# Antibody substitutions against the zinc-binding domain of primase-helicase

The target is the zinc-binding domain of primase-helicase: MKPMMGSNGLLECHKCGSLDVYACVKGSAWIIECNDCGKKGGEYLRLCTAVRSWNTRGGQLYTVEDYKHDALERKHGL

The starting antibody Fv, numbered sequentially along each chain: VH: QVQLQESGPGLVKPSQTLSLTCSFSGFSNSADGIAVGWIRQPSGKGLEWLAYIGGGDLEQYNPSLKSRLTISKDTSKNQVSLKITSVTAADTAVYFCARVYNDYFDYWGQGTLVTVSS VL: DIQMTQSTSSLSASVGDRVTITCRASQRIDGYLAWYQQKPGKAVKLLIYYADKLQSGVPSRFSGSGSGTDYTLTISSLQQEDFATYFCQQYFDNLPTFGQGTKLEIK

This is the structural model for those sequences.
């Protein structure tokens, strides 16, 4: 099953499925965190690397481009 | 005004631990996107990244060498240190420290030669 | 690991020549590529980042281009001080890897 991606380009949390997921800075490192359950991703020097790591599930990288068409369909299907 | 300088032992015997120190000035290694790292070059060969350390708990290691590497910092002295355990002749190289910006190396030291020999 | 290949290990040219050095990645790196200059006994110097952005203080005769897996460094009019070894480096991931280098010899 394809995971859900939030409007901020971050996949649902691995642990709880929440879309309330944010990037944080700690020192010089970027970390993706889930606000609901506290699950944290790895620490990376660049945000793009942190996002790619968080958005990889079972060895599959999910990109914003993979979801672009789905978001447009939902918006227009009012 | 960014400067980095390596300090090392010159000669190390096989099986010992190699210790290197980078002294730097003109920047904070806790700044956004910034770290301090180590790259080495065996004689007549290419460059190999070893590790870098930034602010917070940010440490990244070359996976092929990770079990032998320890990077650490002393922020009060603007120093970063690298230890390589169980050295062999394959660890003979010029060792560079460099400022890391977004995973590329914008300022380098002049390098220090370390020879592993009996 | 993303492997970087510089197929030419040594290149000879004359002052005033246009020189092109190539670098190929084993997978797409989408412009996350830097070029460095190394001279004997001196600190390595960053020339180009993001494939085509000139580092501050680097002469405008240096330029970079490329996309995907194939990248080039160009020196438009070779000067005596450009005798050096040139390396590419990818930073698409957080595991920096370098090409083997291209030694530029000036006649």
């Amino acid at each position: 099953m394809k995971p859900m991606m939030g409007s901020n380009g971050l996949l649902e949390c691995h642990k709880c499925g929440s879309l309330d997921v944010y990037a944080c800075v700690k020192g010089s490192a970027w970390i993706i965190e889930c606000n609901d359950c506290g699950k944290k991703g790895g620490e990376y020097l660049r945000l793009c690397t942190a996002v790619r790591s968080w958005n990889t599930r079972g060895g599959q990288l999910y990109t914003v481009e993979d979801y672009k068409h789905d978001a447009l369909e939902r918006k227009h299907g009012l | 005004q960014v400067q980095l300088q390596e300090s090392g032992p010159g000669l190390v015997k096989p099986s010992q631990t190699l210790s290197l120190t980078c002294s730097f000035s003109g920047f904070s290694n806790s700044a956004d996107g910034i770290a301090v790292g180590w790259i080495r070059q065996p004689s007549g060969k290419g460059l190999e990244w070893l590790a870098y350390i930034g602010g917070g708990d940010l440490e990244q290691y070359n996976p092929s060498l990770k079990s032998r590497l320890t990077i650490s910092k002393d922020t009060s002295k603007n120093q970063v240190s690298l230890k390589i355990t169980s050295v062999t002749a394959a660890d003979t190289a010029v060792y560079f420290c460099a400022r890391v910006y977004n995973d590329y190396f914008d300022y380098w030291g002049q390098g220090t030669l370390v020879t592993v020999s009996s | 690991d993303i492997q970087m290949t510089q197929s030419t290990s040594s290149l000879s040219a004359s002052v005033g020549d246009r020189v092109t050095i190539t670098c190929r990645a084993s997978q797409r790196i989408d412009g996350y590529l830097a070029w460095y200059q190394q001279k004997p006994g001196k600190a390595v110097k960053l020339l180009i980042y993001y494939a085509d952005k000139l580092q501050s203080g680097v002469p405008s005769r240096f330029s970079g281009s490329g996309s995907g897996t194939d990248y080039t460094l160009t020196i438009s009019s070779l000067q005596q001080e450009d005798f050096a070894t040139y390396f590419c480096q990818q930073y698409f991931d957080n595991l920096p890897t370098f090409g083997q280098g291209t030694k530029l010899e000036i006649k």

All structures and binding outcomes here are a model's predictions, and none has been measured in the laboratory.

## Round 1

VH Asn29, in CDR-H1, only grazes target Ser28. Does the VH p.Asn29Leu variant lose affinity for the target?

No, it gains predicted affinity and becomes the best design so far. Leu29 also just grazes Ser28, but VH Gly33 gains a backbone-to-backbone hydrogen bond with that serine. VH Leu58 loses target Tyr44, and VH Gln60 loses its bond to target Glu43. The benefit may be indirect, arising from how the loop settles.

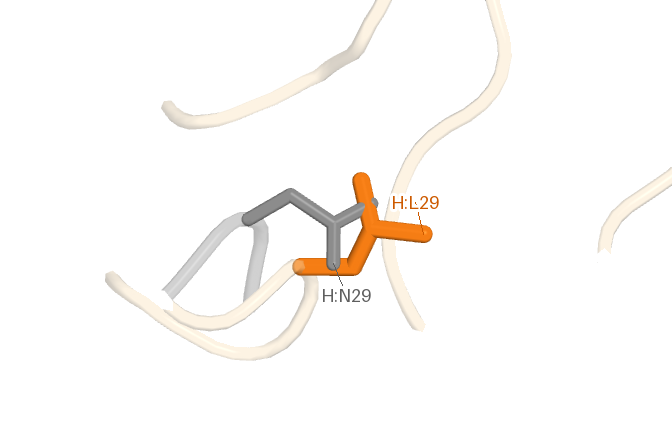
VH p.Asn29Leu, with the old side chain gray and the new one orange; target residues, blue in close-ups, are too distant to appear here. In every panel, a dashed line is a polar contact in that particular model; only those that persist from model to model count as bonds in the text.

## Round 2

VH Asp32 in CDR-H1 brushes target Ser28, while VH Leu58 in CDR-H2 rests against target Ala29, Glu43 and Leu45. Do VH p.Asp32Leu and VH p.Leu58Tyr undermine what the best design so far does well?

No, they build on its predicted binding, and both are carried forward. Leu32 settles against target Val25, Ala29 and Trp30. Tyr58 keeps the leucine's partners, though not its backbone bond to Glu43, and VH Ala31 gains a backbone bond to Ser28. Leucine plausibly suits the nonpolar patch better than aspartate, but neither substitution can take sole credit.

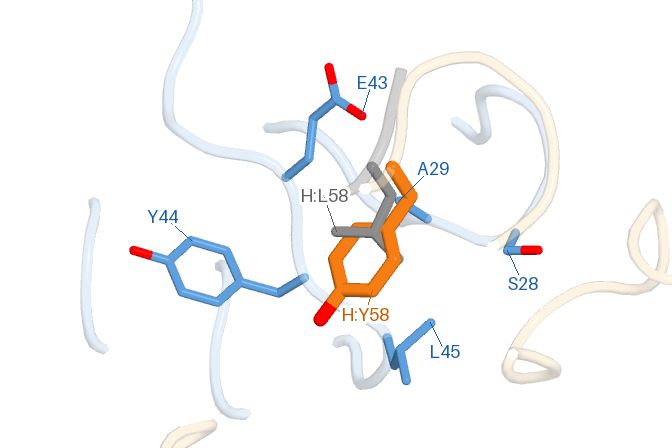
VH p.Leu58Tyr with target Ser28, Ala29, Glu43, Tyr44 and Leu45.

## Round 3

VH Ala31 bonds through its backbone to target Ser28, and VH Tyr58 covers target Ala29, Glu43 and Leu45. VH p.Ala31Thr with VH p.Tyr58Phe: good idea or bad idea for binding?

Neither, really. Predicted binding holds steady, and the pair is not adopted. Thr31 preserves the bond, while Phe58 retains Glu43 and Leu45 but lets go of Ala29. The tyrosine hydroxyl appears dispensable.

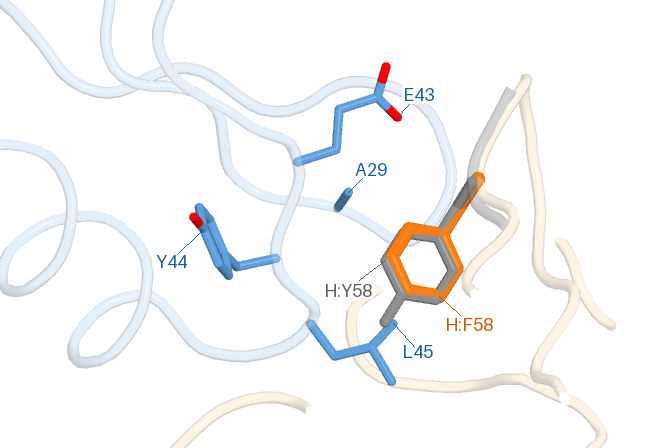
VH p.Tyr58Phe with target Ala29, Glu43, Tyr44 and Leu45.

## Round 4

The VH Tyr58 ring meets acidic Glu43 and nonpolar Ala29 and Leu45 on the target. Does the VH p.Tyr58Lys variant lose affinity?

Yes, predicted affinity is lost, so tyrosine stays. Lys58 contacts only Glu43, with a backbone hydrogen bond but no salt bridge. VH Val100 picks up Leu45, while VH Leu29 and Ala31 lose backbone bonds to target Ser28. A flexible, charged side chain probably covers this surface less well than a ring.

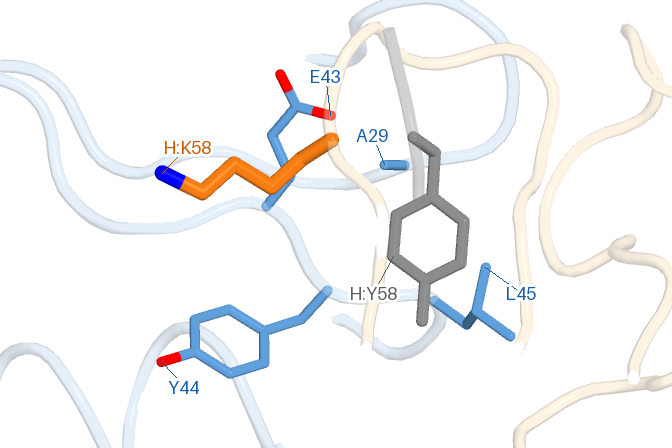
VH p.Tyr58Lys with target Ala29, Glu43, Tyr44 and Leu45.

## Round 5

VH Leu32 touches target Val25, Ala29 and Trp30. VH Asp103, in CDR-H3, lies against target Leu45 and forms a salt bridge with target Arg46. Do VH p.Leu32Ile and VH p.Asp103Gly undermine the best design so far?

Yes, they severely undermine its predicted binding, and both are discarded. Ile32 loses Ala29, and Gly103 merely skims Leu45. VL Tyr32 gains contact with Arg46, but VL Asp93 loses its backbone bond there. The missing salt bridge is a likely cost, although the isoleucine may contribute too.

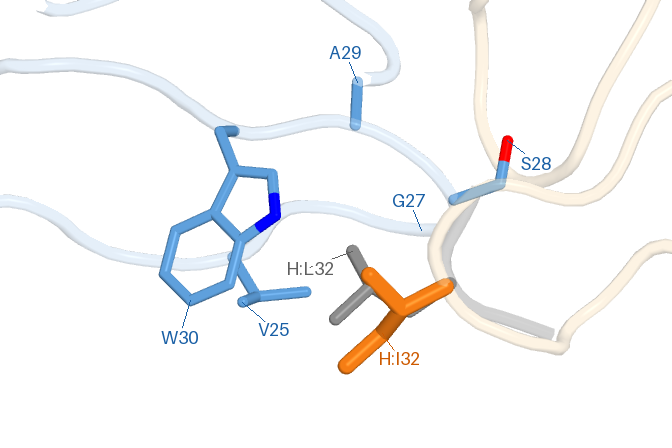
VH p.Leu32Ile with target Val25, Gly27, Ser28, Ala29 and Trp30.

## Round 6

VH Leu32 sits on target Val25, Ala29 and Trp30, and VL Tyr91, in CDR-L3, makes a backbone bond to target Arg46. Is pairing VH p.Leu32Thr with VL p.Tyr91Ser a good or a bad idea for binding?

A bad idea: modelled binding drops steeply, and neither is kept. Thr32 loses Ala29. Ser91 retains its bond and VL Tyr32 reaches Arg46, but that arginine loses its close fit with VH Asp103 and its bond to VL Asp93. Both substitutions remove nonpolar bulk, so either could loosen the interface.

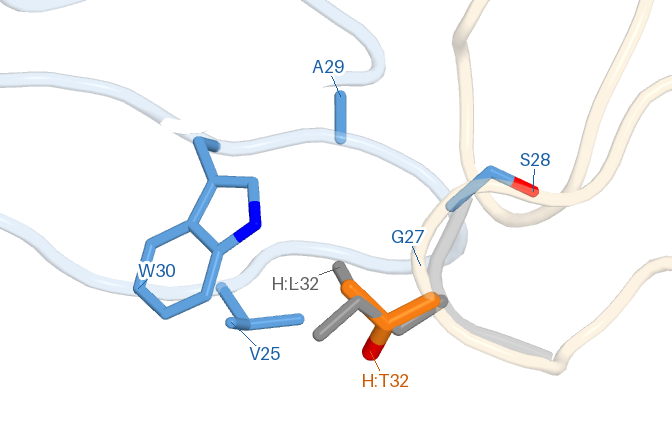
VH p.Leu32Thr with target Val25, Gly27, Ser28, Ala29 and Trp30.

## Round 7

VH Tyr58 spans target Ala29, Glu43 and Leu45. VL Phe92, in CDR-L3, makes backbone bonds to target Arg46 and Arg52 and leans on the latter. Does a variant with VH p.Tyr58Asn and VL p.Phe92Gly lose affinity?

Yes, a great deal of predicted affinity is lost, and the variant is set aside. Asn58 adds a backbone bond to Glu43 but misses Leu45, and Gly92 hardly reaches Arg46. Backbone bonds from VH Leu29 and Ala31 to target Ser28, and from VH Asn102 to Arg46, also disappear. Removing either ring could explain the decline.

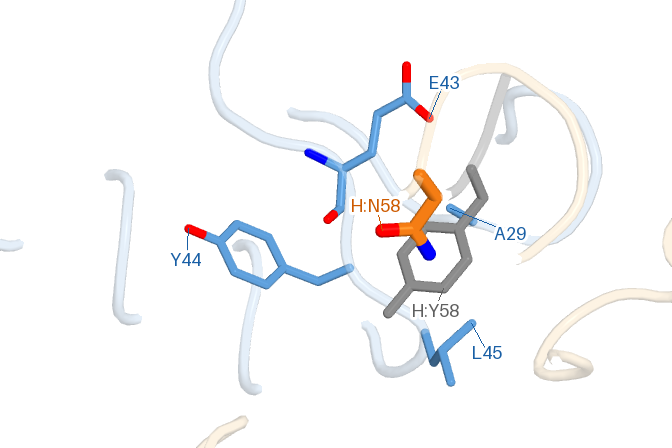
VH p.Tyr58Asn with target Ala29, Glu43, Tyr44 and Leu45.

## Round 8

VH Asn102, in CDR-H3, lies against target Arg46 and bonds to it through the backbone. VL Phe92 engages target Arg46 and Arg52. Do VH p.Asn102Arg and VL p.Phe92Val undermine what already works?

Yes, they undermine predicted binding and are not retained. Arg102 keeps the asparagine's contacts, whereas Val92 holds only Arg46. Losing Arg52 is the visible change, but extra positive charge beside Arg46 may also be unfavorable.

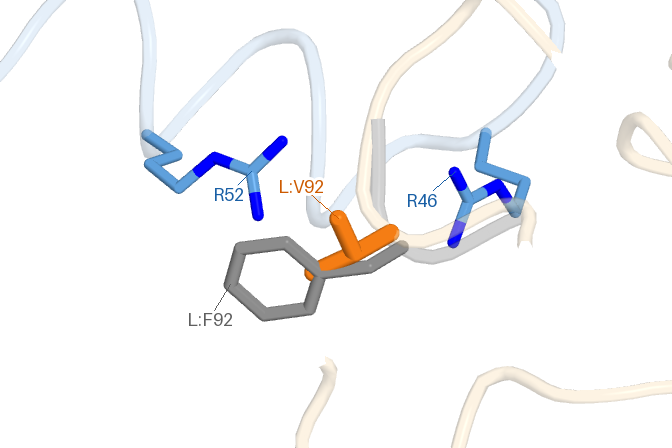
VL p.Phe92Val with target Arg46 and Arg52.

## Round 9

VH Tyr52, in CDR-H2, presses against target Leu45. VH p.Tyr52Met: good idea or bad idea for binding?

A good idea: predicted affinity rises, and this becomes the best design so far. Met52 has no consistent contact with the target, so the contacts do not explain the gain.

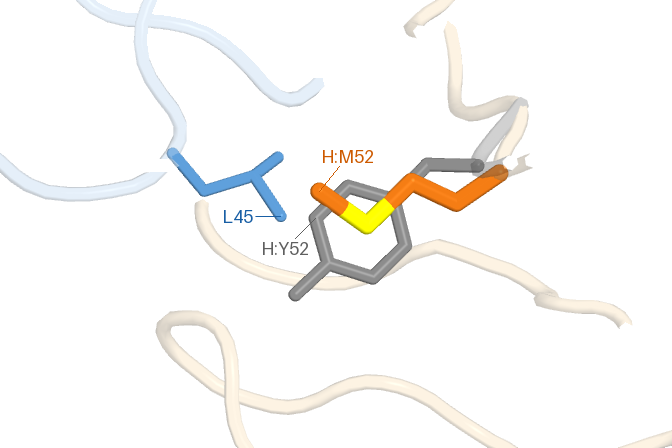
VH p.Tyr52Met with target Leu45.

## Round 10

In CDR-H1, VH Leu32 now contacts target Val25 and Trp30, and VH Ala35 lightly touches target Leu45. Does a variant with VH p.Leu32Ile and VH p.Ala35Leu lose affinity?

Yes, the predicted loss is large, and both are dropped. The model cannot place this antibody reliably, so no new contacts can be described. Leucine may crowd position 35, or isoleucine's branching near the backbone may fit position 32 poorly.

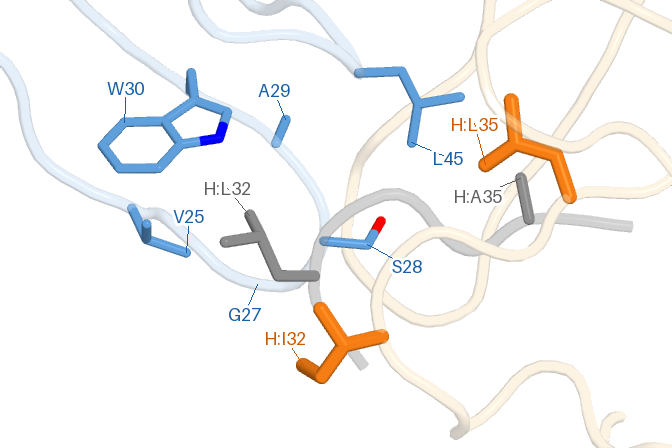
VH p.Leu32Ile and VH p.Ala35Leu with target residues including Val25, Trp30 and Leu45.

## Round 11

VH Ile34 in CDR-H1 makes a backbone bond to target Ser28, and VH Val100 in CDR-H3 grazes target Leu45. Do VH p.Ile34His and VH p.Val100Arg undermine the best design so far?

Yes, they greatly undermine modelled binding, and neither goes forward. No dependable arrangement of the complex emerges. Replacing two nonpolar side chains with larger polar ones might disturb the loops, but their effects cannot be separated.

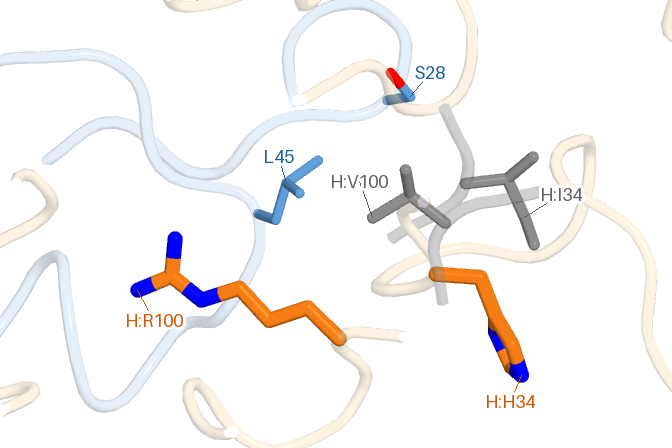
VH p.Ile34His and VH p.Val100Arg with target Ser28 and Leu45.

## Round 12

VH Tyr58 now lies across target Ala29, Glu43, Tyr44 and Leu45. Is VH p.Tyr58Arg a good or a bad idea for binding?

A bad idea: predicted binding falls sharply, and tyrosine remains. Arg58 only brushes target Gly42 and Glu43. VH Val100 gains Leu45, but VH Ala31 and Gly55 each lose a bond to target Ser28, and VH Asp57 no longer rests on target Lys26. As with lysine, a positive charge near Glu43 seems a poor exchange for broad ring contact.

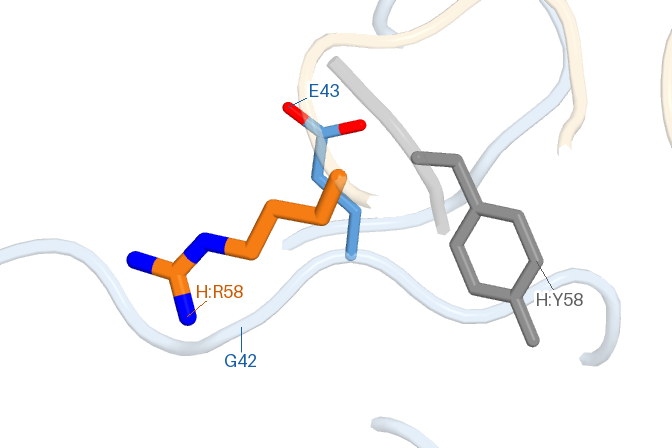
VH p.Tyr58Arg with target Gly42 and Glu43, the old binder superimposed on the new pose.

## Round 13

VH Gly33, in CDR-H1, shares a backbone-to-backbone hydrogen bond with target Ser28. Does the VH p.Gly33Leu variant lose affinity?

Yes, computed affinity falls a long way, so glycine is kept. The antibody's position on the target becomes uncertain. Glycine probably allows a close approach or a backbone shape that leucine cannot match.

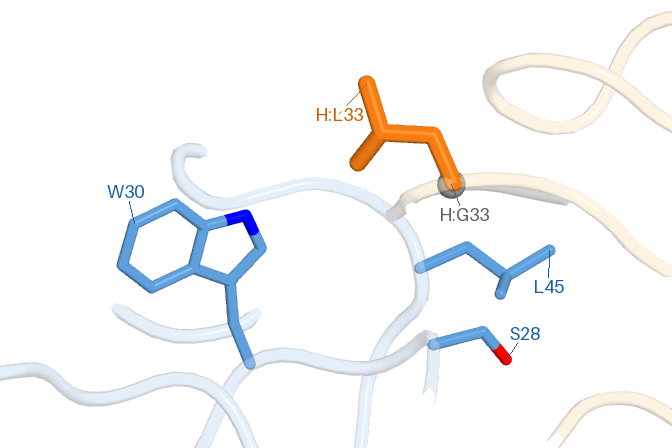
VH p.Gly33Leu with target Ser28, Trp30 and Leu45.

## Round 14

VL Phe92 rests on target Arg52 and makes backbone bonds to it and to target Arg46. Does VL p.Phe92Trp undermine that arrangement?

No, it keeps pace in predicted binding, though it is not adopted. Trp92 reproduces the same contacts, suggesting that either flat aromatic surface can lie against Arg52.

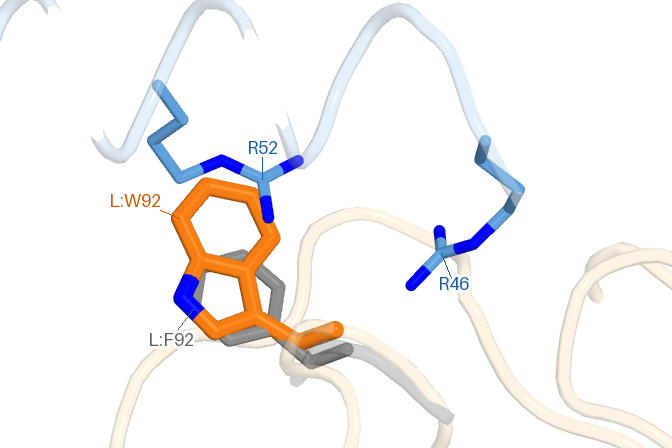
VL p.Phe92Trp with target Arg46 and Arg52.

## Round 15

VH Ala31 holds target Ser28 through a backbone bond. VH p.Ala31Gln: good idea or bad idea for binding?

Neither: modelled binding holds steady, and alanine stays. Gln31 keeps the bond, although VH Gly55 loses its backbone-to-backbone link to Ser28. A position that works through its backbone can plausibly accept several side chains.

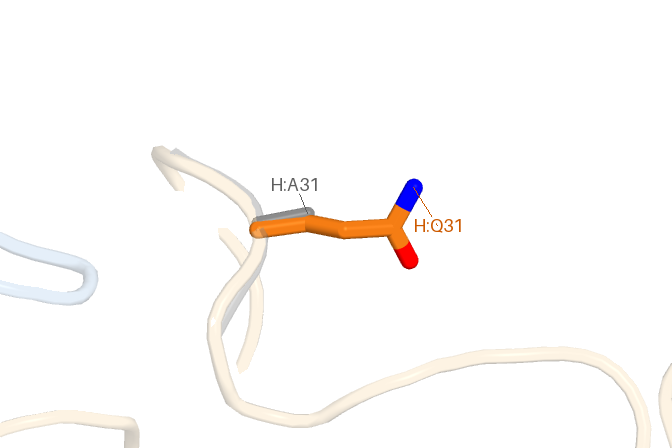
VH p.Ala31Gln, with no target residue near enough to be drawn.

## Round 16

VH Ser30, in CDR-H1, makes only glancing contact with target Gly27 and Ser28. Does the VH p.Ser30Ala variant lose affinity?

No, predicted affinity is preserved, and the best design so far is unchanged. Ala30 skims the same residues, so the serine hydroxyl seems to contribute little.

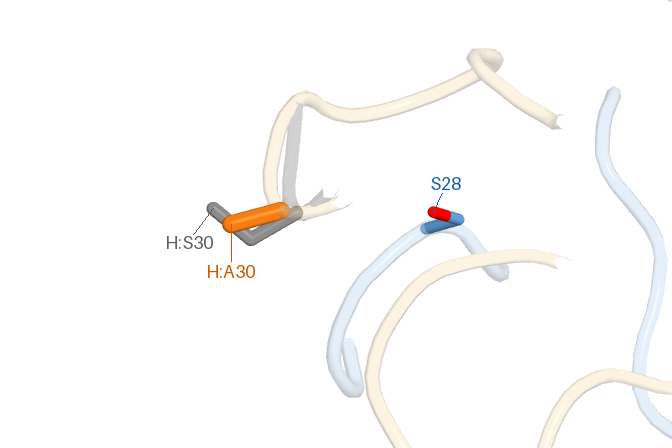
VH p.Ser30Ala with target Ser28.

## Round 17

The small VH Ser30 scarcely reaches target Gly27 and Ser28. Does VH p.Ser30Tyr undermine the best design so far?

No, its predicted binding keeps pace, and serine is retained. Tyr30 settles against Gly27, but VH Ala31 and Gly55 each lose a bond to Ser28, and VH Asn102 loses one to target Arg46. The gain and the losses may cancel out.

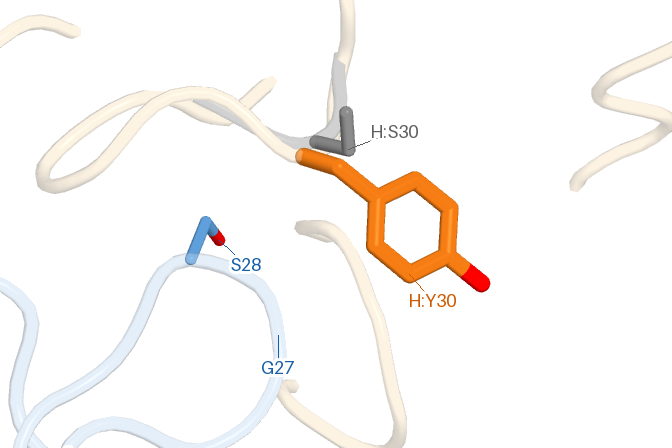
VH p.Ser30Tyr with target Gly27 and Ser28.

## Round 18

VH Ala31 makes a backbone bond to target Ser28. VL Tyr91 makes one to target Arg46 and also lies against it. Is combining VH p.Ala31Gln with VL p.Tyr91Asp a good or a bad idea for binding?

A bad idea: predicted binding drops, and the pair is rejected. Both backbone bonds survive, Asp91 forms a salt bridge with Arg46, and VL Tyr32 also meets that arginine. However, VH Tyr58 loses target Tyr44, and VH Asp103 no longer fits closely against target Leu45 and Arg46. Because VH p.Ala31Gln alone is neutral, the aspartate is the likely cause. Its salt bridge apparently cannot replace the ring.

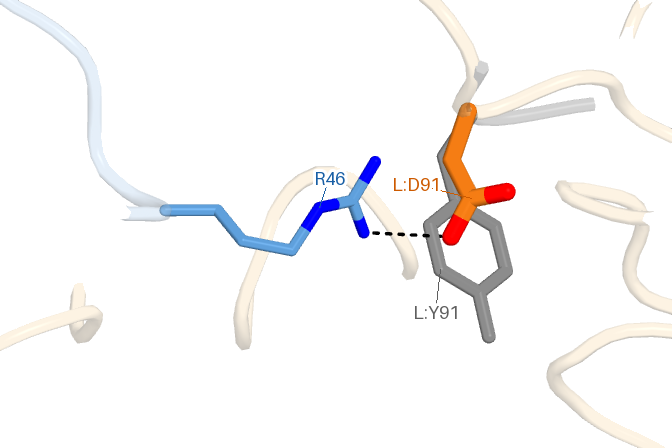
VL p.Tyr91Asp with target Arg46.

## The best design overall

The round 9 design carries VH p.Asn29Leu, p.Asp32Leu, p.Tyr52Met and p.Leu58Tyr, with VL unchanged. It is predicted to bind far better than the starting design, and its interface is modelled with confidence.

Its sequence is: VH: QVQLQESGPGLVKPSQTLSLTCSFSGFSLSALGIAVGWIRQPSGKGLEWLAMIGGGDYEQYNPSLKSRLTISKDTSKNQVSLKITSVTAADTAVYFCARVYNDYFDYWGQGTLVTVSS VL: DIQMTQSTSSLSASVGDRVTITCRASQRIDGYLAWYQQKPGKAVKLLIYYADKLQSGVPSRFSGSGSGTDYTLTISSLQQEDFATYFCQQYFDNLPTFGQGTKLEIK

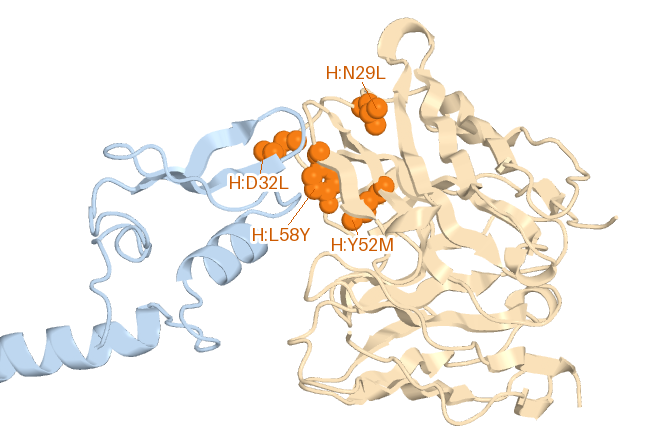
The whole final complex, with the target pale blue, the binder pale orange and side chains that differ from the start as orange spheres.

## What this target wants from a binder

The predictions favor an interface built around target Ser28 and Arg46. Ser28 is held by backbone bonds from VH Leu29, Ala31, Gly33, Ile34 and Gly55, so loop shape appears important, especially glycine at VH 33. Arg46 is surrounded by VH Asn102, a salt bridge from VH Asp103, and backbone bonds from VL 91 to 93. VH Asp57 adds a salt bridge to target Lys26.

Around these anchors, the model favors leucine at VH 32 against target Val25 and Trp30, an aromatic ring at VH 58 across target Glu43 to Leu45, tyrosine at VL 91, and phenylalanine or tryptophan at VL 92 against target Arg52. Leucine at VH 29 and methionine at VH 52 help, probably indirectly, while VH 30 and 31 tolerate variety.

The predictions argue against lysine or arginine at VH 58, bulk at VH 33, and trading the VL 91 ring for a charge. With less certainty, because these substitutions come in pairs, they also disfavor isoleucine or threonine at VH 32, removing the VH 103 acid, shrinking VL 92, and larger residues at VH 34, 35, 100 or 102.